Nanobody design against a thioredoxin family protein from Thermoprotei

The target is a thioredoxin family protein from the archaeal class Thermoprotei, and the sequence used here may be a single domain of it. The site combines loops bearing aromatic and proline side chains with a helical stretch of charged residues.

Target sequence: MGKPVKVIYVGADWAPFNDKLKRLCQEFAASKGLAFEERNEDFVFLTKYGEKDELGGADIPQVFIGYDDGTVKHVLTKVPIAGASPDFEEARKRLEKALGE

Starting nanobody sequence: QVQLQESGGGLVQPGGSLRLSCAASGFTPSITAMYWVRQAPEKGLEWVSTIKLDSGKTYYKDSVKGRFTVSRDNAKNTLYLQMNSLKPEDAAQYYCATEDEDEENSWYRGQGTQVTVSS

Backbone model:
């Protein structure tokens, strides 16, 4: 696996928490010196690289790390939920963990 | 302060209909969308529909498209979810919800209303 070069955010403005999760990913990318790539409702990308459910469907948003050798690593699908609330700290931890792997 | 209260749940047979209501108050200009979400027992929270408050544009999860309709009465600040052709997999606690784009971790929802689909 090559060197990480970007965070890829595949989102949609109608999805709950889209803008906040996107901002978190933008800030994370900046803090690590990575580029930030946004793809709006890019279901072709999700078909190729995205996490799928039991029925083969891909949820949105999804977050990935892109590497300089063309590798794309899935990080998370939708903001994690703790109880009935979004857990943005868990989302950040998953990004940190994925980057350190 | 944002307050949301759902009502209109109940028990229906498969193929039946229900109309859920969400009384909303305390919205700020940075609240730009409202959602219907649902949670079945021992399952995660599932997004159902969105309405954008400025444009009125609506979006639906594929499995409910054509059966559910979200709408809003602007004069009463009330959100509705008309649910037709109900299926057993639609049974859940339903919540209306919103977020404030200017508040870092905001997520506002009511207590929910139960929809049960059984013979």

Residues are numbered sequentially along each chain, without an antibody numbering scheme. On the target, the loop portions of the site run from Asp13 to Phe17 and from Ala84 to Asp87, while helices supply Asp19, Lys20, Arg23 and Phe88. All structures here are computed models, and all binding outcomes are predictions drawn from them, not measurements.

At the start, nanobody residues Tyr35, Trp47, Thr50 and Tyr59 cover the patch formed by target Trp14 and Pro16, and the CDR3 loop meets target Phe17, Asp19 and Lys20. Each variant is made from and compared with the reference, meaning the best design up to that point. The starting nanobody is the first reference.

Valine in place of Trp107, in the binder's CDR3, is predicted to be damaging. The tryptophan rests against target Phe17, whereas the valine variant has no reliable placement on the target. A small branched side chain probably cannot supply the broad surface that an indole offers to a neighboring ring.

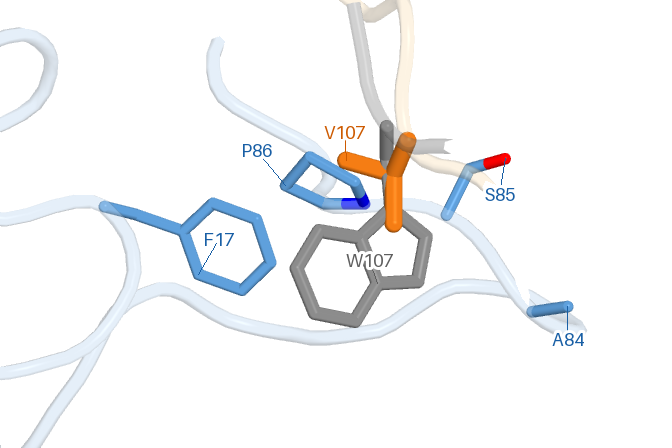
Valine in place of binder Trp107, with the old side chain gray, the new one orange, and target Phe17, Ala84, Ser85 and Pro86 blue. Dashes in these pictures mark polar contacts in a single prediction; the description keeps to bonds found in a majority of the models.

With asparagine in place of Glu99 in CDR3, predicted binding is reduced. The glutamate hydrogen bonds to the backbone of target Phe17, lies against that residue and forms a salt bridge with target Lys20. The variant's pose is uncertain, but asparagine is shorter and neutral, so lost reach and lost charge are both plausible causes.

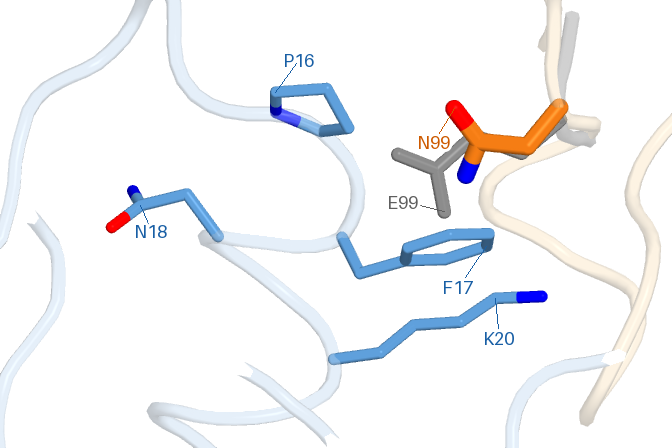
Asparagine in place of binder Glu99, beside target Pro16, Phe17, Asn18 and Lys20.

A variant with lysine in place of Asp54 in CDR2 and glutamine in place of Glu104 in CDR3 ranks higher. Binder position 54 makes no consistent contact before or after. Where Glu104 only grazes target Lys20 and Phe88, Gln104 settles against Phe88 and hydrogen bonds to Lys20 through its own backbone. A neutral amide may sit more comfortably by an aromatic ring than a carboxylate does, though the effects of the two mutations are not separated. Both enter the reference.

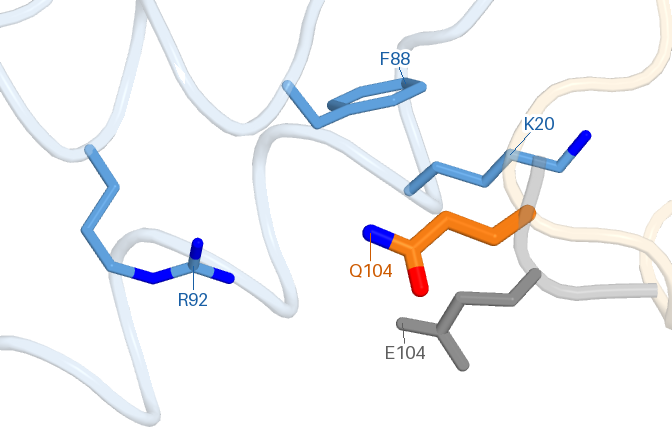
Glutamine in place of binder Glu104, with target Lys20, Phe88 and Arg92.

Combining arginine in place of Asp100 with tyrosine in place of Trp107, both in CDR3, is predicted to be severely damaging. In the reference, the backbone of Asp100 hydrogen bonds to target Lys20, and Trp107 leans on target Pro16 and Phe17. No dependable complex emerges for the variant. A positive charge near the lysine and a smaller ring at position 107 could each contribute.

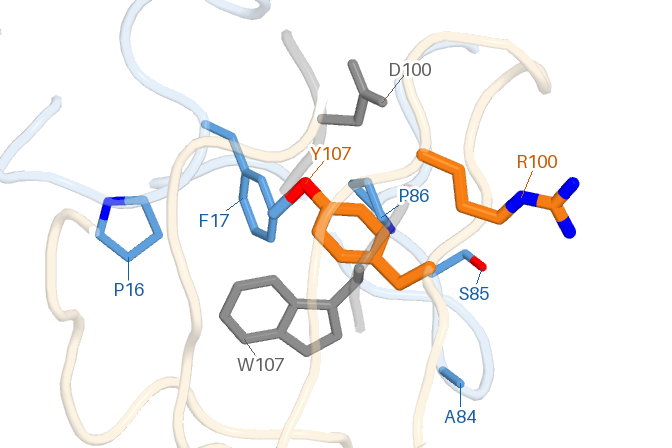
Tyrosine in place of binder Trp107 and arginine in place of Asp100, with target Pro16, Phe17 and Ala84 through Pro86.

When CDR3 carries tryptophan in place of Asn105, the nanobody is predicted to bind more weakly. The asparagine only brushes target Pro86 and Phe88, and the variant cannot be positioned with confidence. Light contact need not mean spare room: the indole may be too bulky here, or the loop may rely on asparagine for its shape.

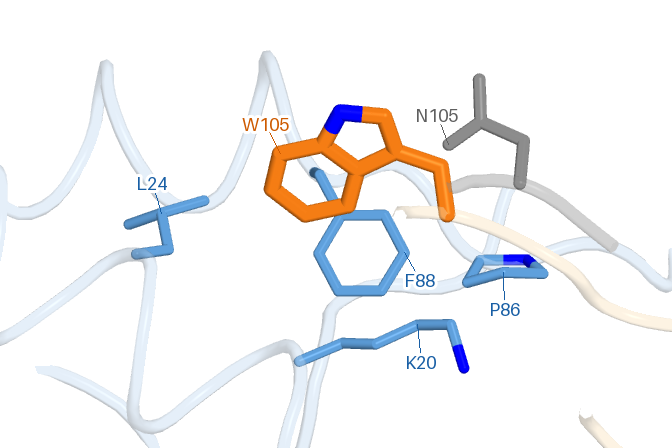
Tryptophan in place of binder Asn105, near target Lys20, Leu24, Pro86 and Phe88.

Glutamate in place of Gln104 together with phenylalanine in place of Trp107 gives a nanobody that ranks lower. These CDR3 mutations alter the residues lying against target Phe88 and against target Pro16 and Phe17, respectively, and the resulting binding mode is unresolved. Restoring the charge at one position or shrinking the ring at the other could be responsible.

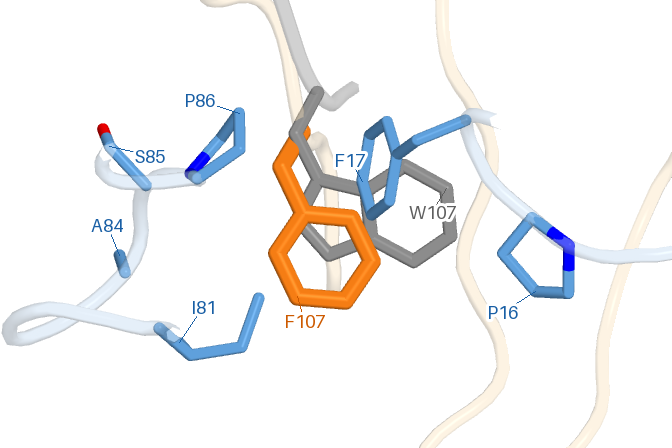
Phenylalanine in place of binder Trp107, among target residues including Pro16, Phe17, Ile81 and Pro86.

With leucine in place of Asp100 in CDR3, predicted binding is greatly reduced. The aspartate bonds to target Lys20 through its backbone, which leucine could in principle also do, yet the variant finds no trustworthy pose. The contact alone does not explain this. Since the arginine variant also fares poorly, the aspartate side chain may shape the loop or provide useful negative charge near the lysine.

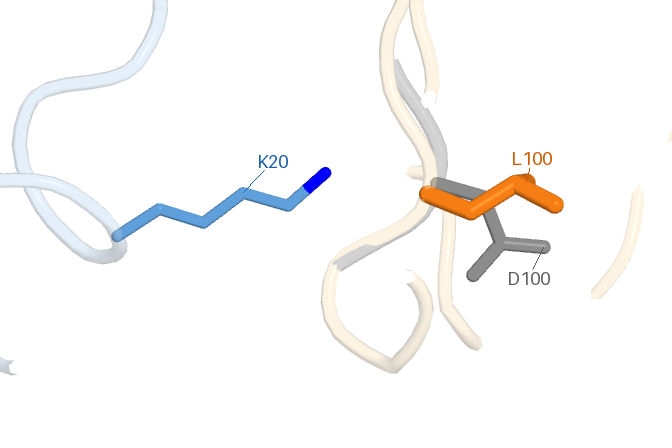
Leucine in place of binder Asp100, next to target Lys20.

The variant with asparagine in place of Lys52 in CDR2 and glutamate in place of Ser106 in CDR3 ranks far lower. In the reference, Lys52 hydrogen bonds to the backbone of target Asp13, and Ser106 to target Lys20. The new model is too uncertain to show what replaces these bonds. Asparagine may fall short of Asp13, and glutamate may crowd the space around Lys20 despite its complementary charge.

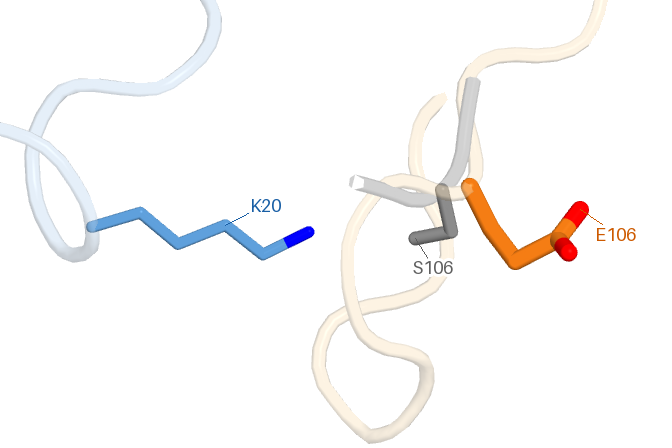
Glutamate in place of binder Ser106, shown with target Lys20.

Serine in place of Ala33 in CDR1, paired with phenylalanine in place of Tyr59 in CDR2, is predicted to be advantageous. Neither residue at position 33 touches the target consistently, and either ring at position 59 lies against target Trp14, so the contacts leave the gain unexplained. A less polar ring might suit that indole, or serine might act within the nanobody. The reference takes on both mutations, alongside Lys54 and Gln104.

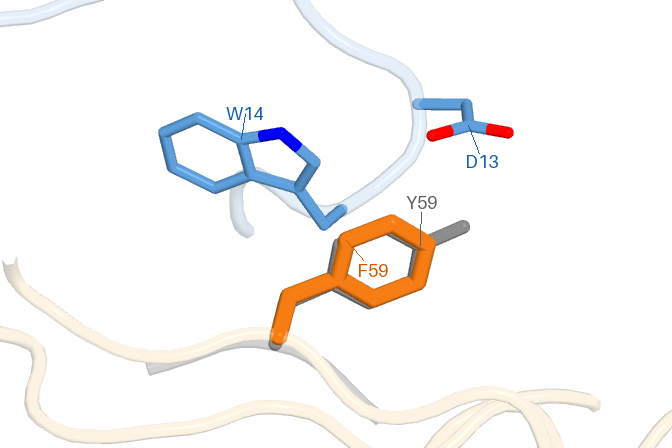
Phenylalanine in place of binder Tyr59, beside target Asp13 and Trp14.

With serine in place of Thr50 and tyrosine in place of Phe59, both in CDR2, the nanobody is predicted to bind much more weakly. Serine keeps the hydrogen bond to the backbone of target Trp14 but loses threonine's packing against that residue. Tyr59 still meets Trp14, and binder Trp107 gains contact with target Pro86. Threonine's missing methyl group is a plausible cause, although the return to tyrosine may share the cost.

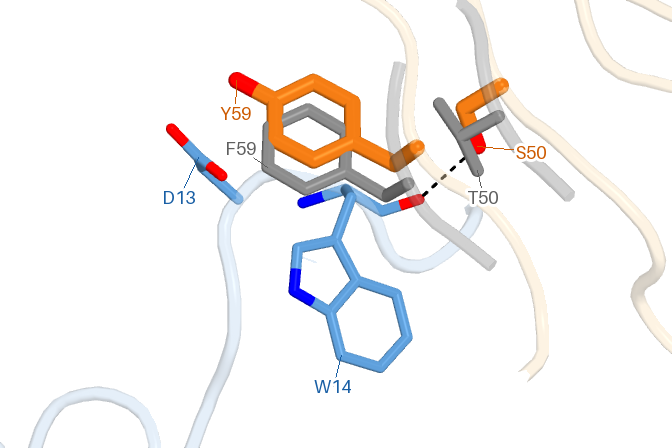
Tyrosine in place of binder Phe59 and serine in place of Thr50, with target Asp13 and Trp14.

Pairing tyrosine in place of Phe59 in CDR2 with phenylalanine in place of Trp107 in CDR3 is predicted to be damaging. Position 59 stays against target Trp14. Phe107 retains contact with target Phe17 but exchanges target Pro16 for Pro86. This suggests that the smaller ring covers the patch less well, though neither mutation is isolated here.

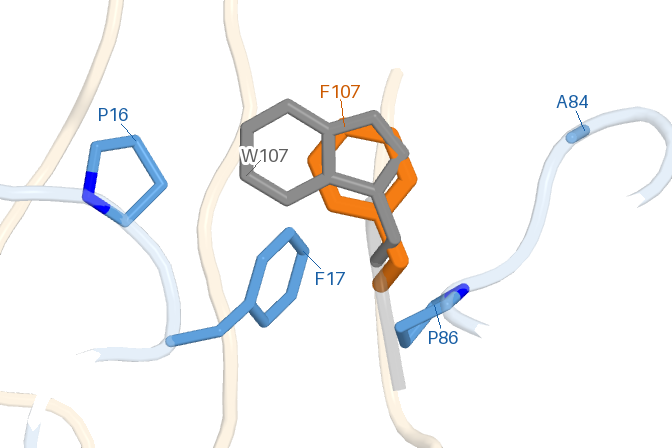
Phenylalanine in place of binder Trp107, with target Pro16, Phe17, Ala84 and Pro86.

For tyrosine in place of Phe59 in CDR2 plus alanine in place of Gln104 in CDR3, predicted binding is sharply reduced. The contact with target Trp14 again survives. Ala104, however, only skims target Lys20 and Phe88, losing both the backbone hydrogen bond and the packing that glutamine provides. A side chain that reaches Phe88 may help hold the backbone near Lys20, but the tyrosine's share of the decline is unknown.

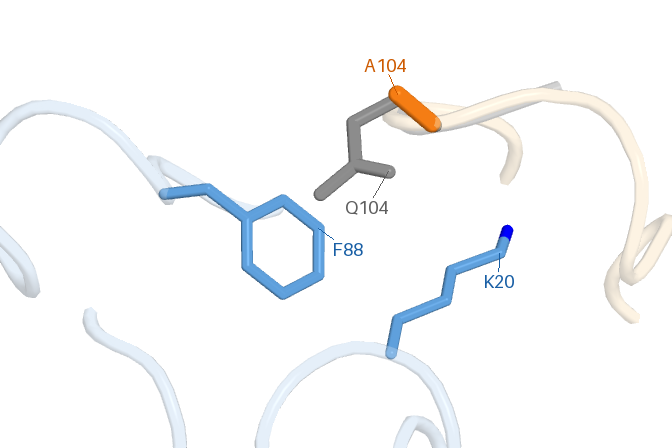
Alanine in place of binder Gln104, near target Lys20 and Phe88.

With leucine in place of Gln104, the nanobody is predicted to bind much more tightly. Leucine preserves the backbone hydrogen bond to target Lys20 and packs against both Lys20 and Phe88. Its CDR3 neighbors also gain: Asn105 rests on target Pro86 and hydrogen bonds to the backbone of target Phe88, and Trp107 reaches Pro86. Leucine's hydrocarbon surface probably suits the phenyl ring and the aliphatic stem of the lysine, seating this whole stretch of the loop. As the only mutation, it accounts for the gain, and this variant becomes the reference.

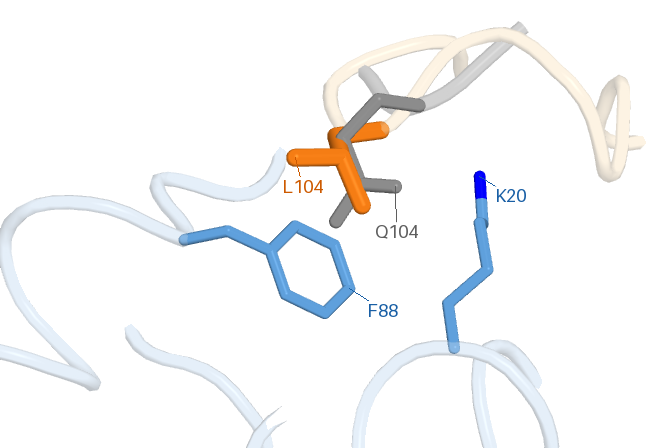
Leucine in place of binder Gln104, near target Lys20 and Phe88.

A CDR3 variant with alanine in place of Glu103 and valine in place of Leu104 ranks far lower. Ala103 keeps its backbone hydrogen bond to target Lys20, but Val104 has no lasting contact with the target. Binder Glu99 also loses its salt bridge to Lys20, and binder Asn105 loses its hold on target Pro86 and Phe88. Valine is shorter than leucine and branches next to the backbone, which may unseat the loop. Removing the charge of Glu103 could matter as well.

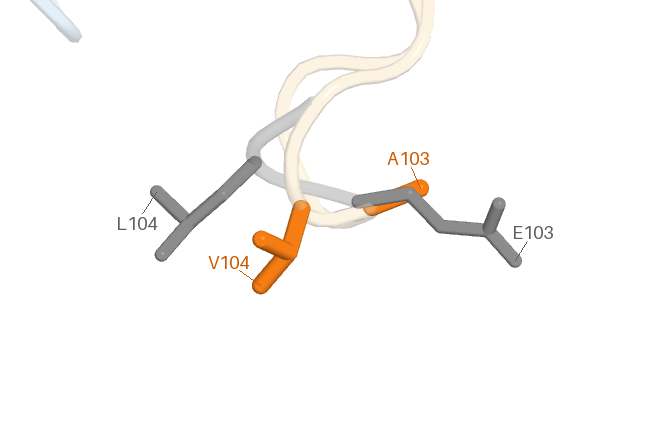
Valine in place of binder Leu104 and alanine in place of Glu103, with the old binder laid onto the new pose and no target residue near enough to draw.

Serine in place of Thr50 in CDR2, combined with isoleucine in place of Glu99 in CDR3, is predicted to be highly damaging. The original residues engage target Trp14 and target Phe17 and Lys20, respectively, and the variant has no well-defined position on the site. Isoleucine cannot form a salt bridge and serine offers less packing surface, in keeping with the earlier variants at both positions.

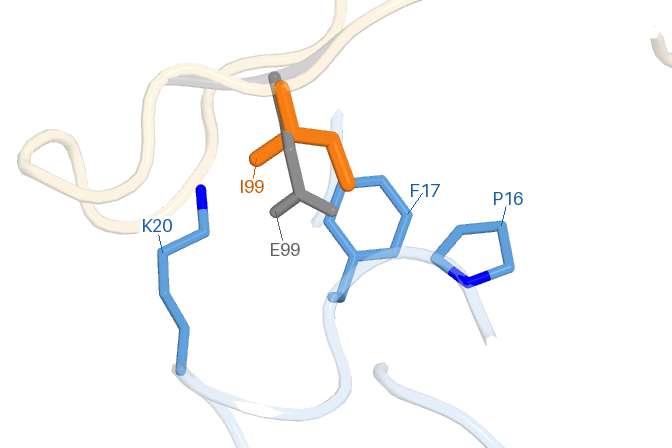
Isoleucine in place of binder Glu99, with the variant laid onto the earlier design's pose beside target Pro16, Phe17 and Lys20.

With methionine in place of Tyr35 in CDR1, predicted binding is greatly reduced. Both side chains touch target Pro16, so the contacts do not account for the difference. Aromatic rings often stack well against proline, and a flexible methionine may be a poor substitute for that flat face.

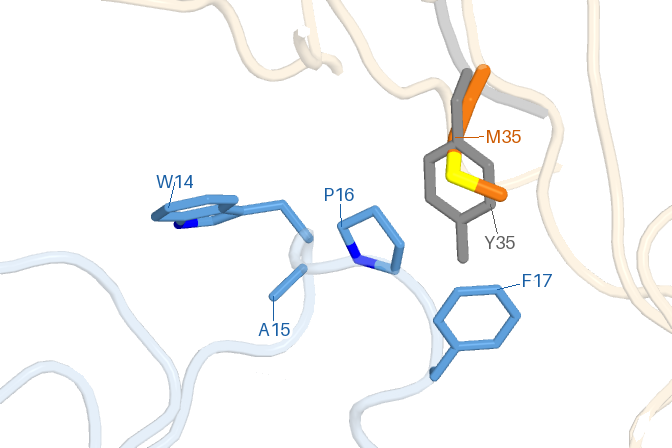
Methionine in place of binder Tyr35, with target Trp14, Ala15, Pro16 and Phe17.

The nanobody with tyrosine in place of Ser106 in CDR3 ranks much lower. Serine hydrogen bonds to target Lys20, while the tyrosine variant yields no credible bound arrangement. Tyrosine also has a hydroxyl, but carries it at the end of a large ring that probably does not fit where the loop gathers around the lysine.

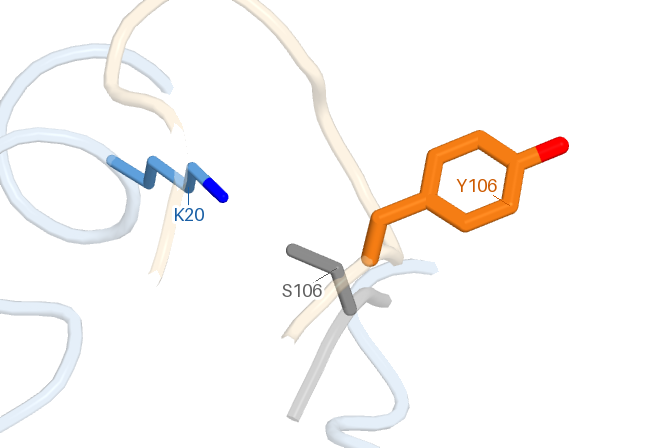
Tyrosine in place of binder Ser106, next to target Lys20.

Aspartate in place of Ser106 in the binder is predicted to be strongly damaging. An acid might seem a natural replacement for serine's hydrogen bond to target Lys20, yet the modeled complex becomes unreliable. Glutamate, tyrosine and aspartate are all larger than serine, so limited room is the simplest shared explanation. The two acids may also be repelled by an already acidic CDR3.

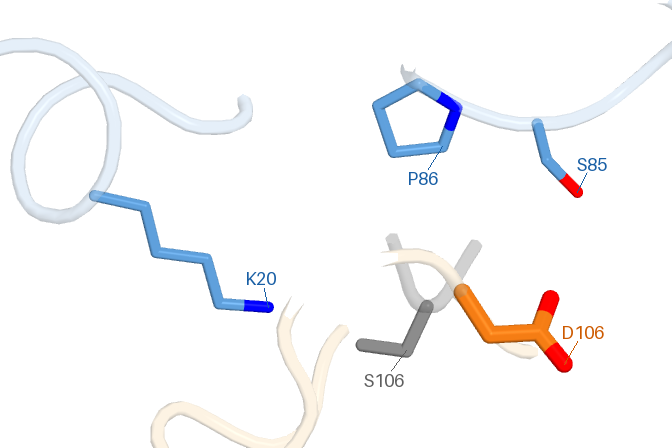
Aspartate in place of binder Ser106, with target Lys20, Ser85 and Pro86.

The best design overall is the reference established by the Leu104 mutation. Relative to the starting nanobody, it has serine in place of Ala33, lysine in place of Asp54, phenylalanine in place of Tyr59 and leucine in place of Glu104. It ranks far higher than the start, and its interface is modeled with confidence.

Final nanobody sequence: QVQLQESGGGLVQPGGSLRLSCAASGFTPSITSMYWVRQAPEKGLEWVSTIKLKSGKTFYKDSVKGRFTVSRDNAKNTLYLQMNSLKPEDAAQYYCATEDEDELNSWYRGQGTQVTVSS

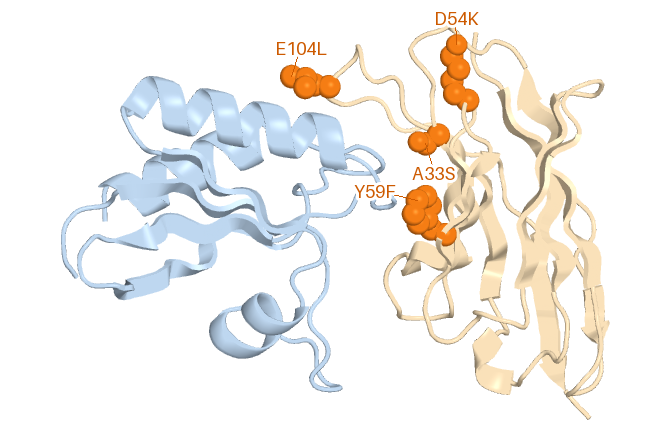
The whole final complex, with the target pale blue, the binder pale orange and the side chains that differ from the start as orange spheres.

The predictions favor a binder that surrounds target Lys20 with polar partners while covering the nearby rings and prolines. In CDR3, that means glutamate at position 99 for the salt bridge, a small serine at 106, and backbone hydrogen bonds from positions 100, 103 and 104, with aspartate retained at 100. The clearest single gain comes from leucine at 104, which is uncharged and long enough to reach target Phe88. Beside it, binder Asn105 engages target Pro86 and Phe88, and binder Trp107 spans target Pro16, Phe17 and Pro86.

Along the target loop from Asp13 to Pro16, the favored binder has Tyr35 against the proline, Thr50 and Phe59 against Trp14, and Lys52 reaching Asp13, although the evidence for positions 50, 52 and 59 comes only from paired mutations. Framework Trp47 also covers this loop but is untested, as is binder Glu101, which remains close to the like charge of target Asp19. Binder Ser33 and Lys54 are carried along without a demonstrated benefit of their own. The predictions argue against shrinking binder Trp107, exchanging Tyr35 for a flexible chain, removing the acids at 99 and 100, placing a short or acidic side chain at 104, and adding bulk at 105 or 106, even when the new residue at 106 offers Lys20 an opposite charge.